# Shaping an antibody Fv against a DUF4430 protein

The target is a DUF4430 domain-containing protein from Secundilactobacillus: MKKIMVTLAVGMGMFGVLGGSTITASAAKVHTGIPKVFRNKTYKAKTFHEEGLASHASIKFGTKAMRYTPAFAIDVYTTYKVKYKYLGKHTYYLVGRIYGNAPEGGIPWRYKIKYYNAHKIYAKDLTFANPRYTNFIFRR

The starting binder is an antibody Fv, made of VH and VL: VH: QVQLVQSGAEVKKPGASVKVSCKASGYTFTDSAMHWVRQAPGQGLEWMGYIIPSNGVAKYNEKFKGKATMTSDTSASTAYMELSSLRSDDTAVYYCARYGYGSYGNLGYWGQGTTVTVSS VL: DIVMTQSPSTLSASVGDRVTITCKASQSIEKYLAWYQQKPGKAPKLLISDVSKLQSGVPSRFSGSGSGTEFTLTISSLQPDDFATYFCQQSKGIRLTFGQGTKLEIK

Predicted structure:
Amino acid sequence: MKKIMVTLAVGMGMFGVLGGSTITASAAKVHTGIPKVFRNKTYKAKTFHEEGLASHASIKFGTKAMRYTPAFAIDVYTTYKVKYKYLGKHTYYLVGRIYGNAPEGGIPWRYKIKYYNAHKIYAKDLTFANPRYTNFIFRR
Amino acid sequence: QVQLVQSGAEVKKPGASVKVSCKASGYTFTDSAMHWVRQAPGQGLEWMGYIIPSNGVAKYNEKFKGKATMTSDTSASTAYMELSSLRSDDTAVYYCARYGYGSYGNLGYWGQGTTVTVSS
Amino acid sequence: DIVMTQSPSTLSASVGDRVTITCKASQSIEKYLAWYQQKPGKAPKLLISDVSKLQSGVPSRFSGSGSGTEFTLTISSLQPDDFATYFCQQSKGIRLTFGQGTKLEIK
């Protein structure tokens, strides 16, 4: 098994992580579905205020899909057919497809999630263009 | 693919109300907010706000708070905007719109517009 | 609110001309800028997102550039179909704002 973290394709694209050869790179196998540590859990970010409004981001994980709601979310994406790689240091890359706001066959959607414990994660939406509404510490 | 079909033109007297509908198809209605944009005759585009169909939460441009009420019916995949206490300066074309692919804030899909005329 | 100011308000030009429309933001909007075309009696059509990304089906004679507070839309060789009103729009904030519009008229 390779220990090197390199950019790998999952479904329709490459993971956004590039790396050298290490023993931890052996954990870069592609797995189907949502990682067990997140499975069937809902996480919410802290409420924050902007332009006289209050909002929070949230993530609802299923078994093979996830619903990511950005803060002040005008578009909510359900990402289907999720696959993931464990990158070591409690960090996961997830990729799936969205269909609702996409051409026939859908488009790829990517996330990077760091697991701290059952109640705390840090999640980035790597595809959405405005990270100030997507990238937070999420709690349950 | 994505289509937004709006209700027909309305002629109203001052003081009346009007409710414009926007029927959506070609996507999961609860996955995208519906925006409303107005255009007074010969004028530019003005963002009025949006409604999030999955939970019924609306955000209004402050200028239209108290004037506009945005709602939706998820079973009919339809968004609504009601204008109350109509005045002549509410005469405009009202558009529903939603974001396009992968970019925040870019209105990629538009209804055909609903003309509301308010005359005494 | 982020104020978007377009210039000129009206532009007269002939088929084949190169035209440039300018959009200025009251504060930096980074690259969160879109351009729309609107013909009389029709809904606006998104032409360009993220400053310079042409939408599907938009002719390559359209181009966008800029960053921060100043942005341009260029039509390299004006065609009859291009006579319309053009709007810029920012999405840096939650509240979307549009420029006042530029009417492109046949000379």

Numbering runs sequentially along each chain rather than by an antibody scheme. All structures and binding changes here are computed predictions for each variant, not measurements.

The site consists mostly of loops. Target residues F72 to V76 meet VH, with target I74 surrounded by VH A33, H35, Y50, Y99 and Y104. VH also reaches the target loop from G100 to P103, while VL touches the target at E50, E51, F72, N130 and Y133. Each mutant is compared with the parent sequence, meaning the best design so far.

## 1. VH Y101P

Predicted affinity following VH Y101P is maintained relative to the parent sequence. In CDR-H3, the tyrosine lies against target N101, A102 and P103 and hydrogen-bonds to the A102 backbone. Proline keeps only the N101 contact, so the ring and its hydrogen bond appear dispensable. The replacement is not kept.

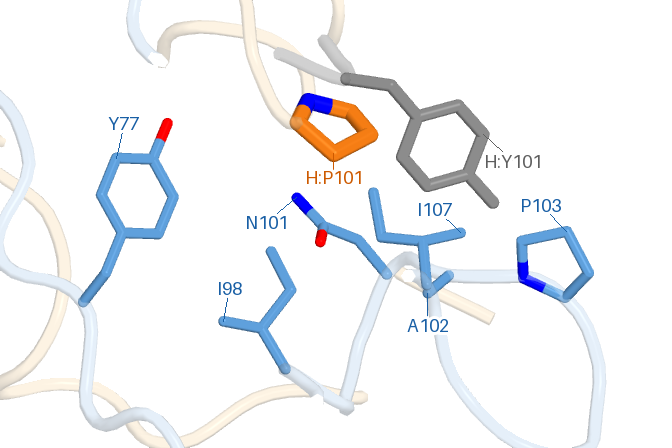
VH Y101P near target N101, A102 and P103, with the old side chain gray, the new one orange and target residues blue. The close-ups each come from a single predicted structure, whose polar contacts are dashed; the text goes by what most predictions agree on, which may be fewer bonds.

## 2. VH G26T

The VH G26T mutant is predicted to perform on par with the parent sequence. This CDR-H1 glycine only grazes target G100, and threonine makes no lasting contact. Elsewhere, VH S32 gains a hydrogen bond to target N101 while VH Y101 loses its packing there, changes that may offset each other. Glycine stays.

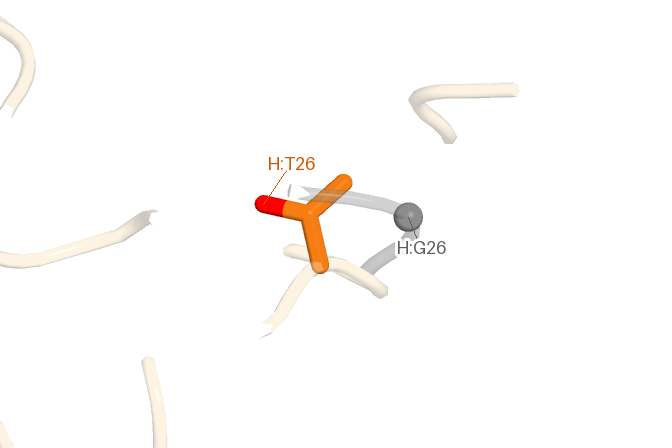
VH G26T, with the old binder laid onto the new pose and no target residue near enough to draw.

## 3. VL I94F

VL I94F, in CDR-L3, weakens predicted binding. Isoleucine fits against target E50, F72 and Y133, and its backbone hydrogen-bonds to target E51. The mutant cannot be placed reliably, so its contacts are unknown. A larger, rigid ring may fit poorly where a branched side chain sits, and isoleucine is retained.

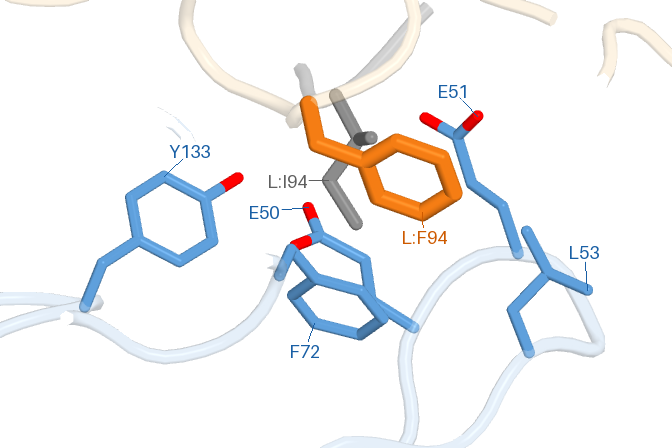
VL I94F with target E50, E51, L53, F72 and Y133.

## 4. VH Y101V

The VH Y101V mutant is expected to engage the target as strongly as the parent sequence does. Valine gives up target P103 and the hydrogen bond to A102, but touches target I98, N101, A102 and I107. VH T30 also loses its backbone hydrogen bond to target R67. The new aliphatic contacts plausibly make up for these losses. The parent sequence stands.

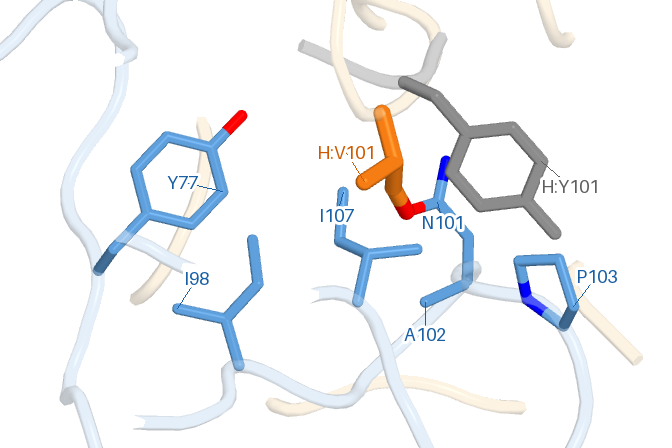
VH Y101V among target I98, N101, A102, P103 and I107.

## 5. VL Y32F

No effect on affinity is expected from VL Y32F. In CDR-L1, tyrosine and phenylalanine both rest on target N130. They differ only by a hydroxyl, which therefore seems to add little in this setting. Tyrosine stays.

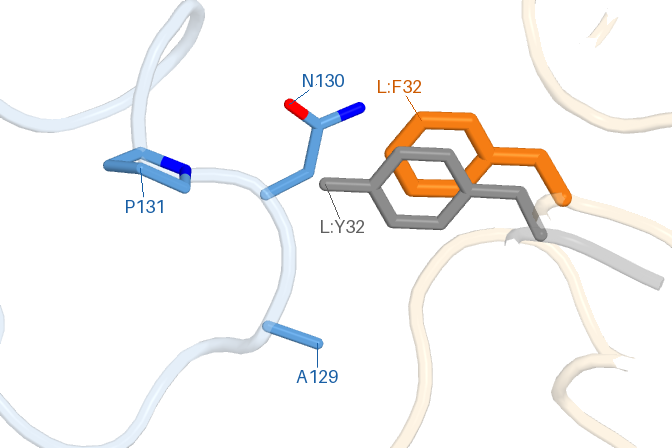
VL Y32F beside target A129, N130 and P131.

## 6. VL Y32E

For VL Y32E, modelled binding is far weaker than that of the parent sequence. Tyrosine lies against target N130, but there is no trustworthy structure to show what glutamate does. Since phenylalanine is tolerated, the likely cause is loss of the ring, introduction of a negative charge, or both. The mutant is dropped.

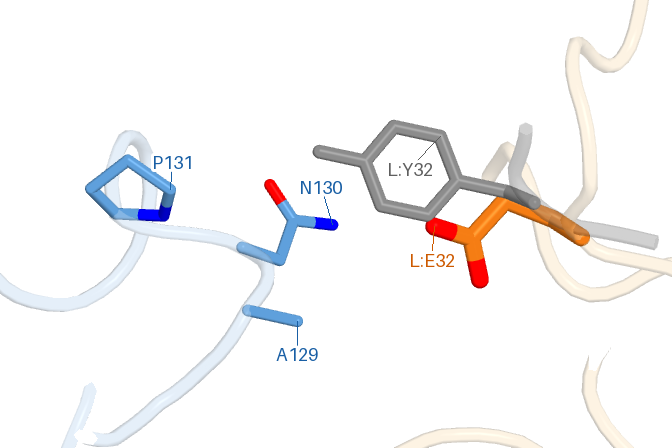
VL Y32E beside target A129, N130 and P131.

## 7. VH K59H

Following VH K59H, predicted affinity increases over that of the parent sequence. At this CDR-H2 position, lysine and histidine both touch target L53, so the contacts alone do not explain the gain. A compact, largely neutral ring may suit a leucine neighbour better than a flexible, charged chain does. VH K59H is carried forward.

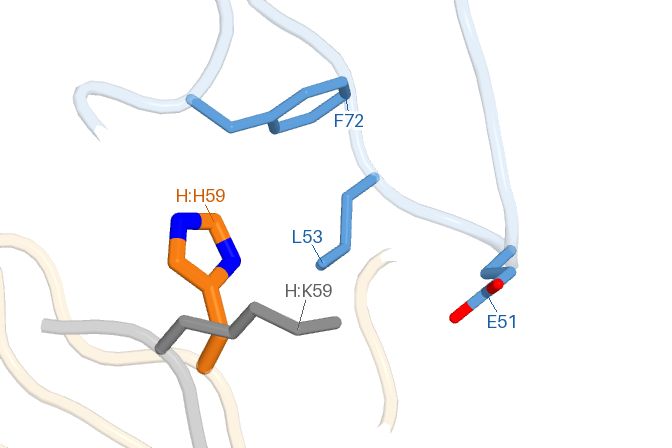
VH K59H with target E51, L53 and F72.

## 8. VL I94L

In the predictions, VL I94L performs about as well as the new parent sequence. Leucine keeps isoleucine's contacts with target E50, F72 and Y133, but lacks the backbone hydrogen bond to target E51 and the contact isoleucine now makes with target L53. VH Y50 trades a hydrogen bond to the target F72 backbone for packing against target I74. Similar size and hydrophobicity may explain the tolerance. Isoleucine stays.

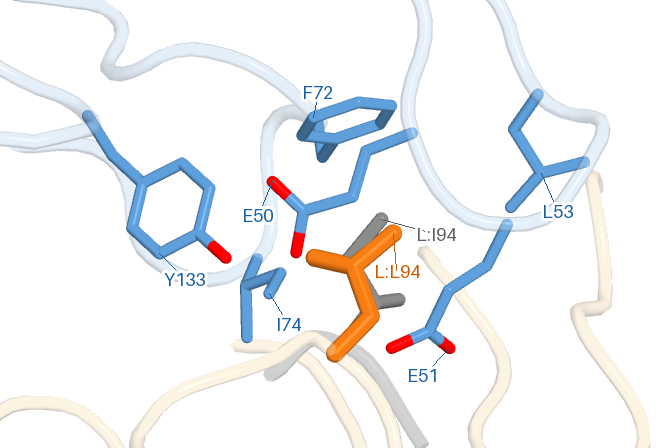
VL I94L with target E50, E51, L53, F72, I74 and Y133.

## 9. VH Y101P

VH Y101P, now alongside VH H59, leaves predicted binding essentially as it is. In this parent sequence, tyrosine spreads across target N101, A102, P103, I107 and W109, whereas proline reaches only N101. A broader footprint again brings no evident advantage, and the replacement is not adopted.

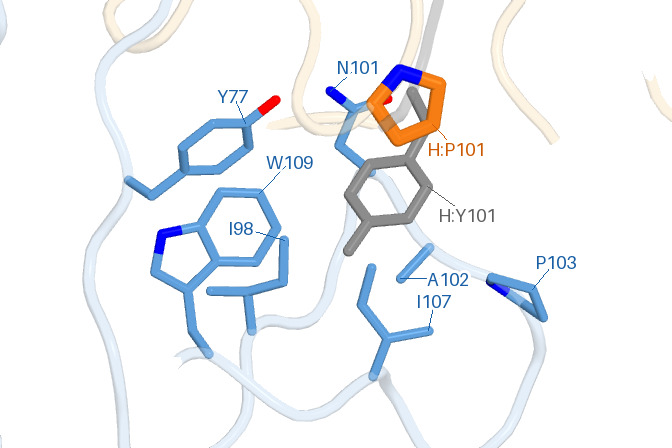
VH Y101P among target N101, A102, P103, I107 and W109.

## 10. VH Y101G

The VH Y101G mutant is predicted to engage the target less strongly than the parent sequence does. Glycine holds none of the tyrosine's contacts. In addition, VH Y99 comes off target I74, and VH D31 loses packing with target V76 while gaining a hydrogen bond to target T78.

Proline and valine both keep contact with target N101, and both restrict the backbone. Glycine does neither, so missing packing, a looser CDR-H3 or both may account for the decline. Tyrosine stays.

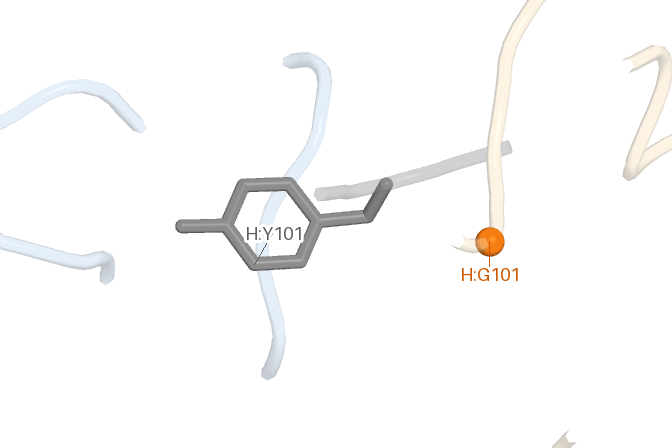
VH Y101G, with the old binder superposed on the new pose and no target residue close enough to show.

## 11. VH R98T

The expected effect of VH R98T on affinity is neutral. Arginine, at the base of CDR-H3, hydrogen-bonds to target N101, while the shorter threonine has no persistent contact. The VH Y99 backbone picks up a hydrogen bond to the same asparagine, and VL I94 gains packing with target E51, which may compensate. The parent sequence is unchanged.

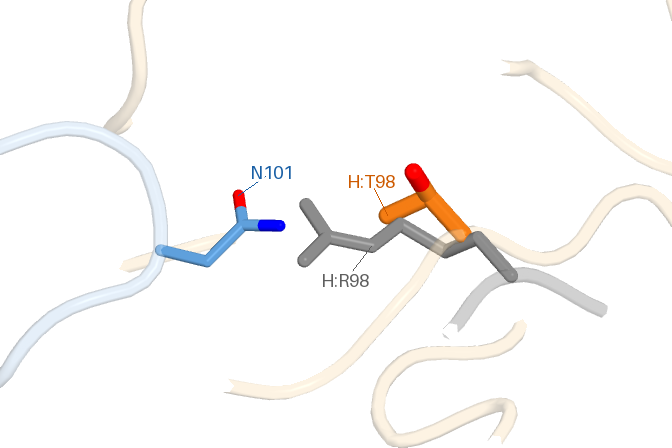
VH R98T near target N101.

## 12. VH S103N

For VH S103N, computed binding is stronger than that of the parent sequence. This CDR-H3 serine only brushes target F128, and asparagine has no stable partner on the target. The contact gains appear in CDR-H1: VH T28 packs against target G100 and forms a backbone-to-backbone hydrogen bond with it. VH D31 gains a backbone hydrogen bond to target N101, though it loses packing with target V76. The benefit thus seems indirect, perhaps arising from how the loops settle. VH S103N is carried forward.

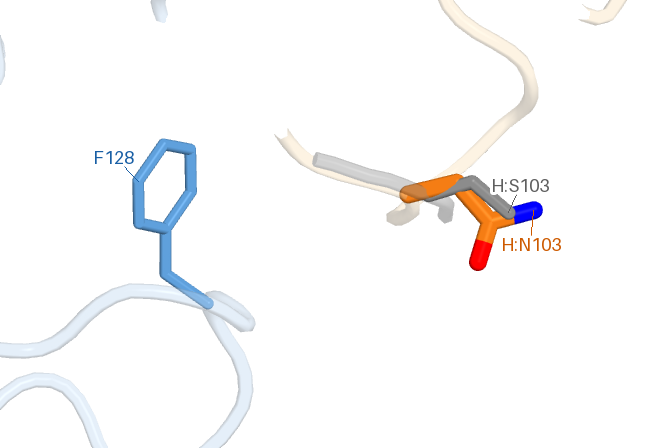
VH S103N near target F128.

## 13. VL K92R

With the parent sequence as reference, predicted affinity increases after VL K92R. In CDR-L3, both residues hydrogen-bond through their backbone to target R132. Arginine also brings its positive charge close to that target arginine, which would ordinarily be unfavourable, so the contacts do not explain the gain. VL K92R joins the parent sequence.

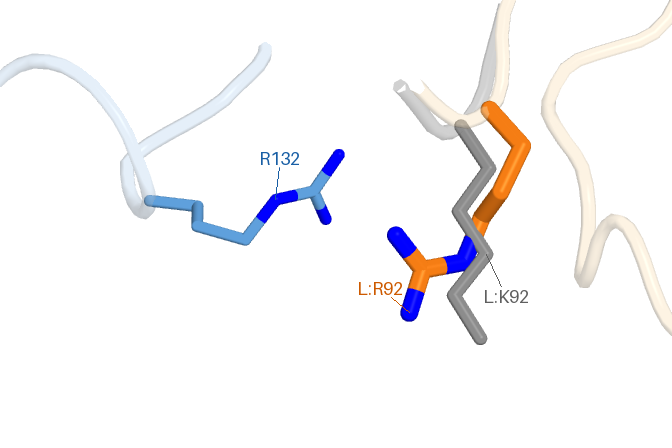
VL K92R beside target R132.

## 14. VL I94L

On this background, VL I94L is predicted to perform worse than the parent sequence. Isoleucine touches target E50, L53 and F72, with a backbone hydrogen bond to target E51. Leucine touches target E50, E51, F72 and Y133, losing L53 and that bond. VH Y50 again loses its hydrogen bond to target F72.

Unlike mutant 8, this one also loses the contacts between VH T28 and target G100 that arrived with VH S103N. That may be why a once-neutral replacement now has a cost. Isoleucine stays.

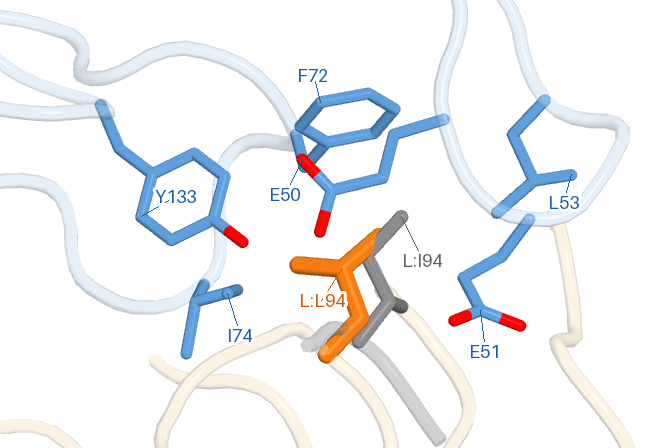
VL I94L with target E50, E51, L53, F72, I74 and Y133.

## The resulting design

The best design combines VH K59H/S103N with VL K92R: VH: QVQLVQSGAEVKKPGASVKVSCKASGYTFTDSAMHWVRQAPGQGLEWMGYIIPSNGVAHYNEKFKGKATMTSDTSASTAYMELSSLRSDDTAVYYCARYGYGNYGNLGYWGQGTTVTVSS VL: DIVMTQSPSTLSASVGDRVTITCKASQSIEKYLAWYQQKPGKAPKLLISDVSKLQSGVPSRFSGSGSGTEFTLTISSLQPDDFATYFCQQSRGIRLTFGQGTKLEIK

Its interface is modelled with confidence, and its predicted binding is far stronger than that of the starting Fv.

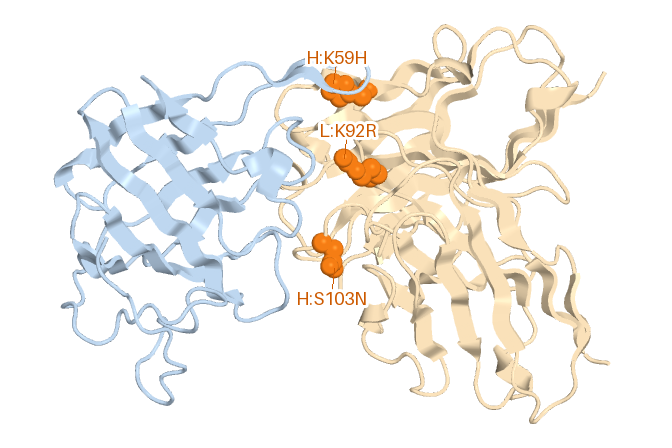
The whole final complex, target pale blue and binder pale orange, with VH K59H/S103N and VL K92R as orange spheres.

## What this target wants from a binder

The predictions favour a largely aromatic surround for target I74, supplied by VH Y50, Y99 and Y104 together with A33. Beside it, VH D31 and A33 pair backbone to backbone with target V76 and I74, VH S32 hydrogen-bonds to target D75, and VL R95 holds target E51. These binder positions are never varied, so their importance is inferred from the structures alone.

Among the varied positions, the predictions favour histidine at VH 59 against target L53, asparagine at VH 103, and arginine at VL 92. VL 32 suits an aromatic ring against target N130, and VL 94 suits isoleucine beside target L53 and F72. VH 101 accepts tyrosine, valine or proline, all of which reach target N101.

They argue against glutamate at VL 32, glycine at VH 101 and phenylalanine at VL 94. Leucine at VL 94 is also disfavoured in the final background, so a replacement tolerated in one sequence needs checking again as the rest of the binder changes.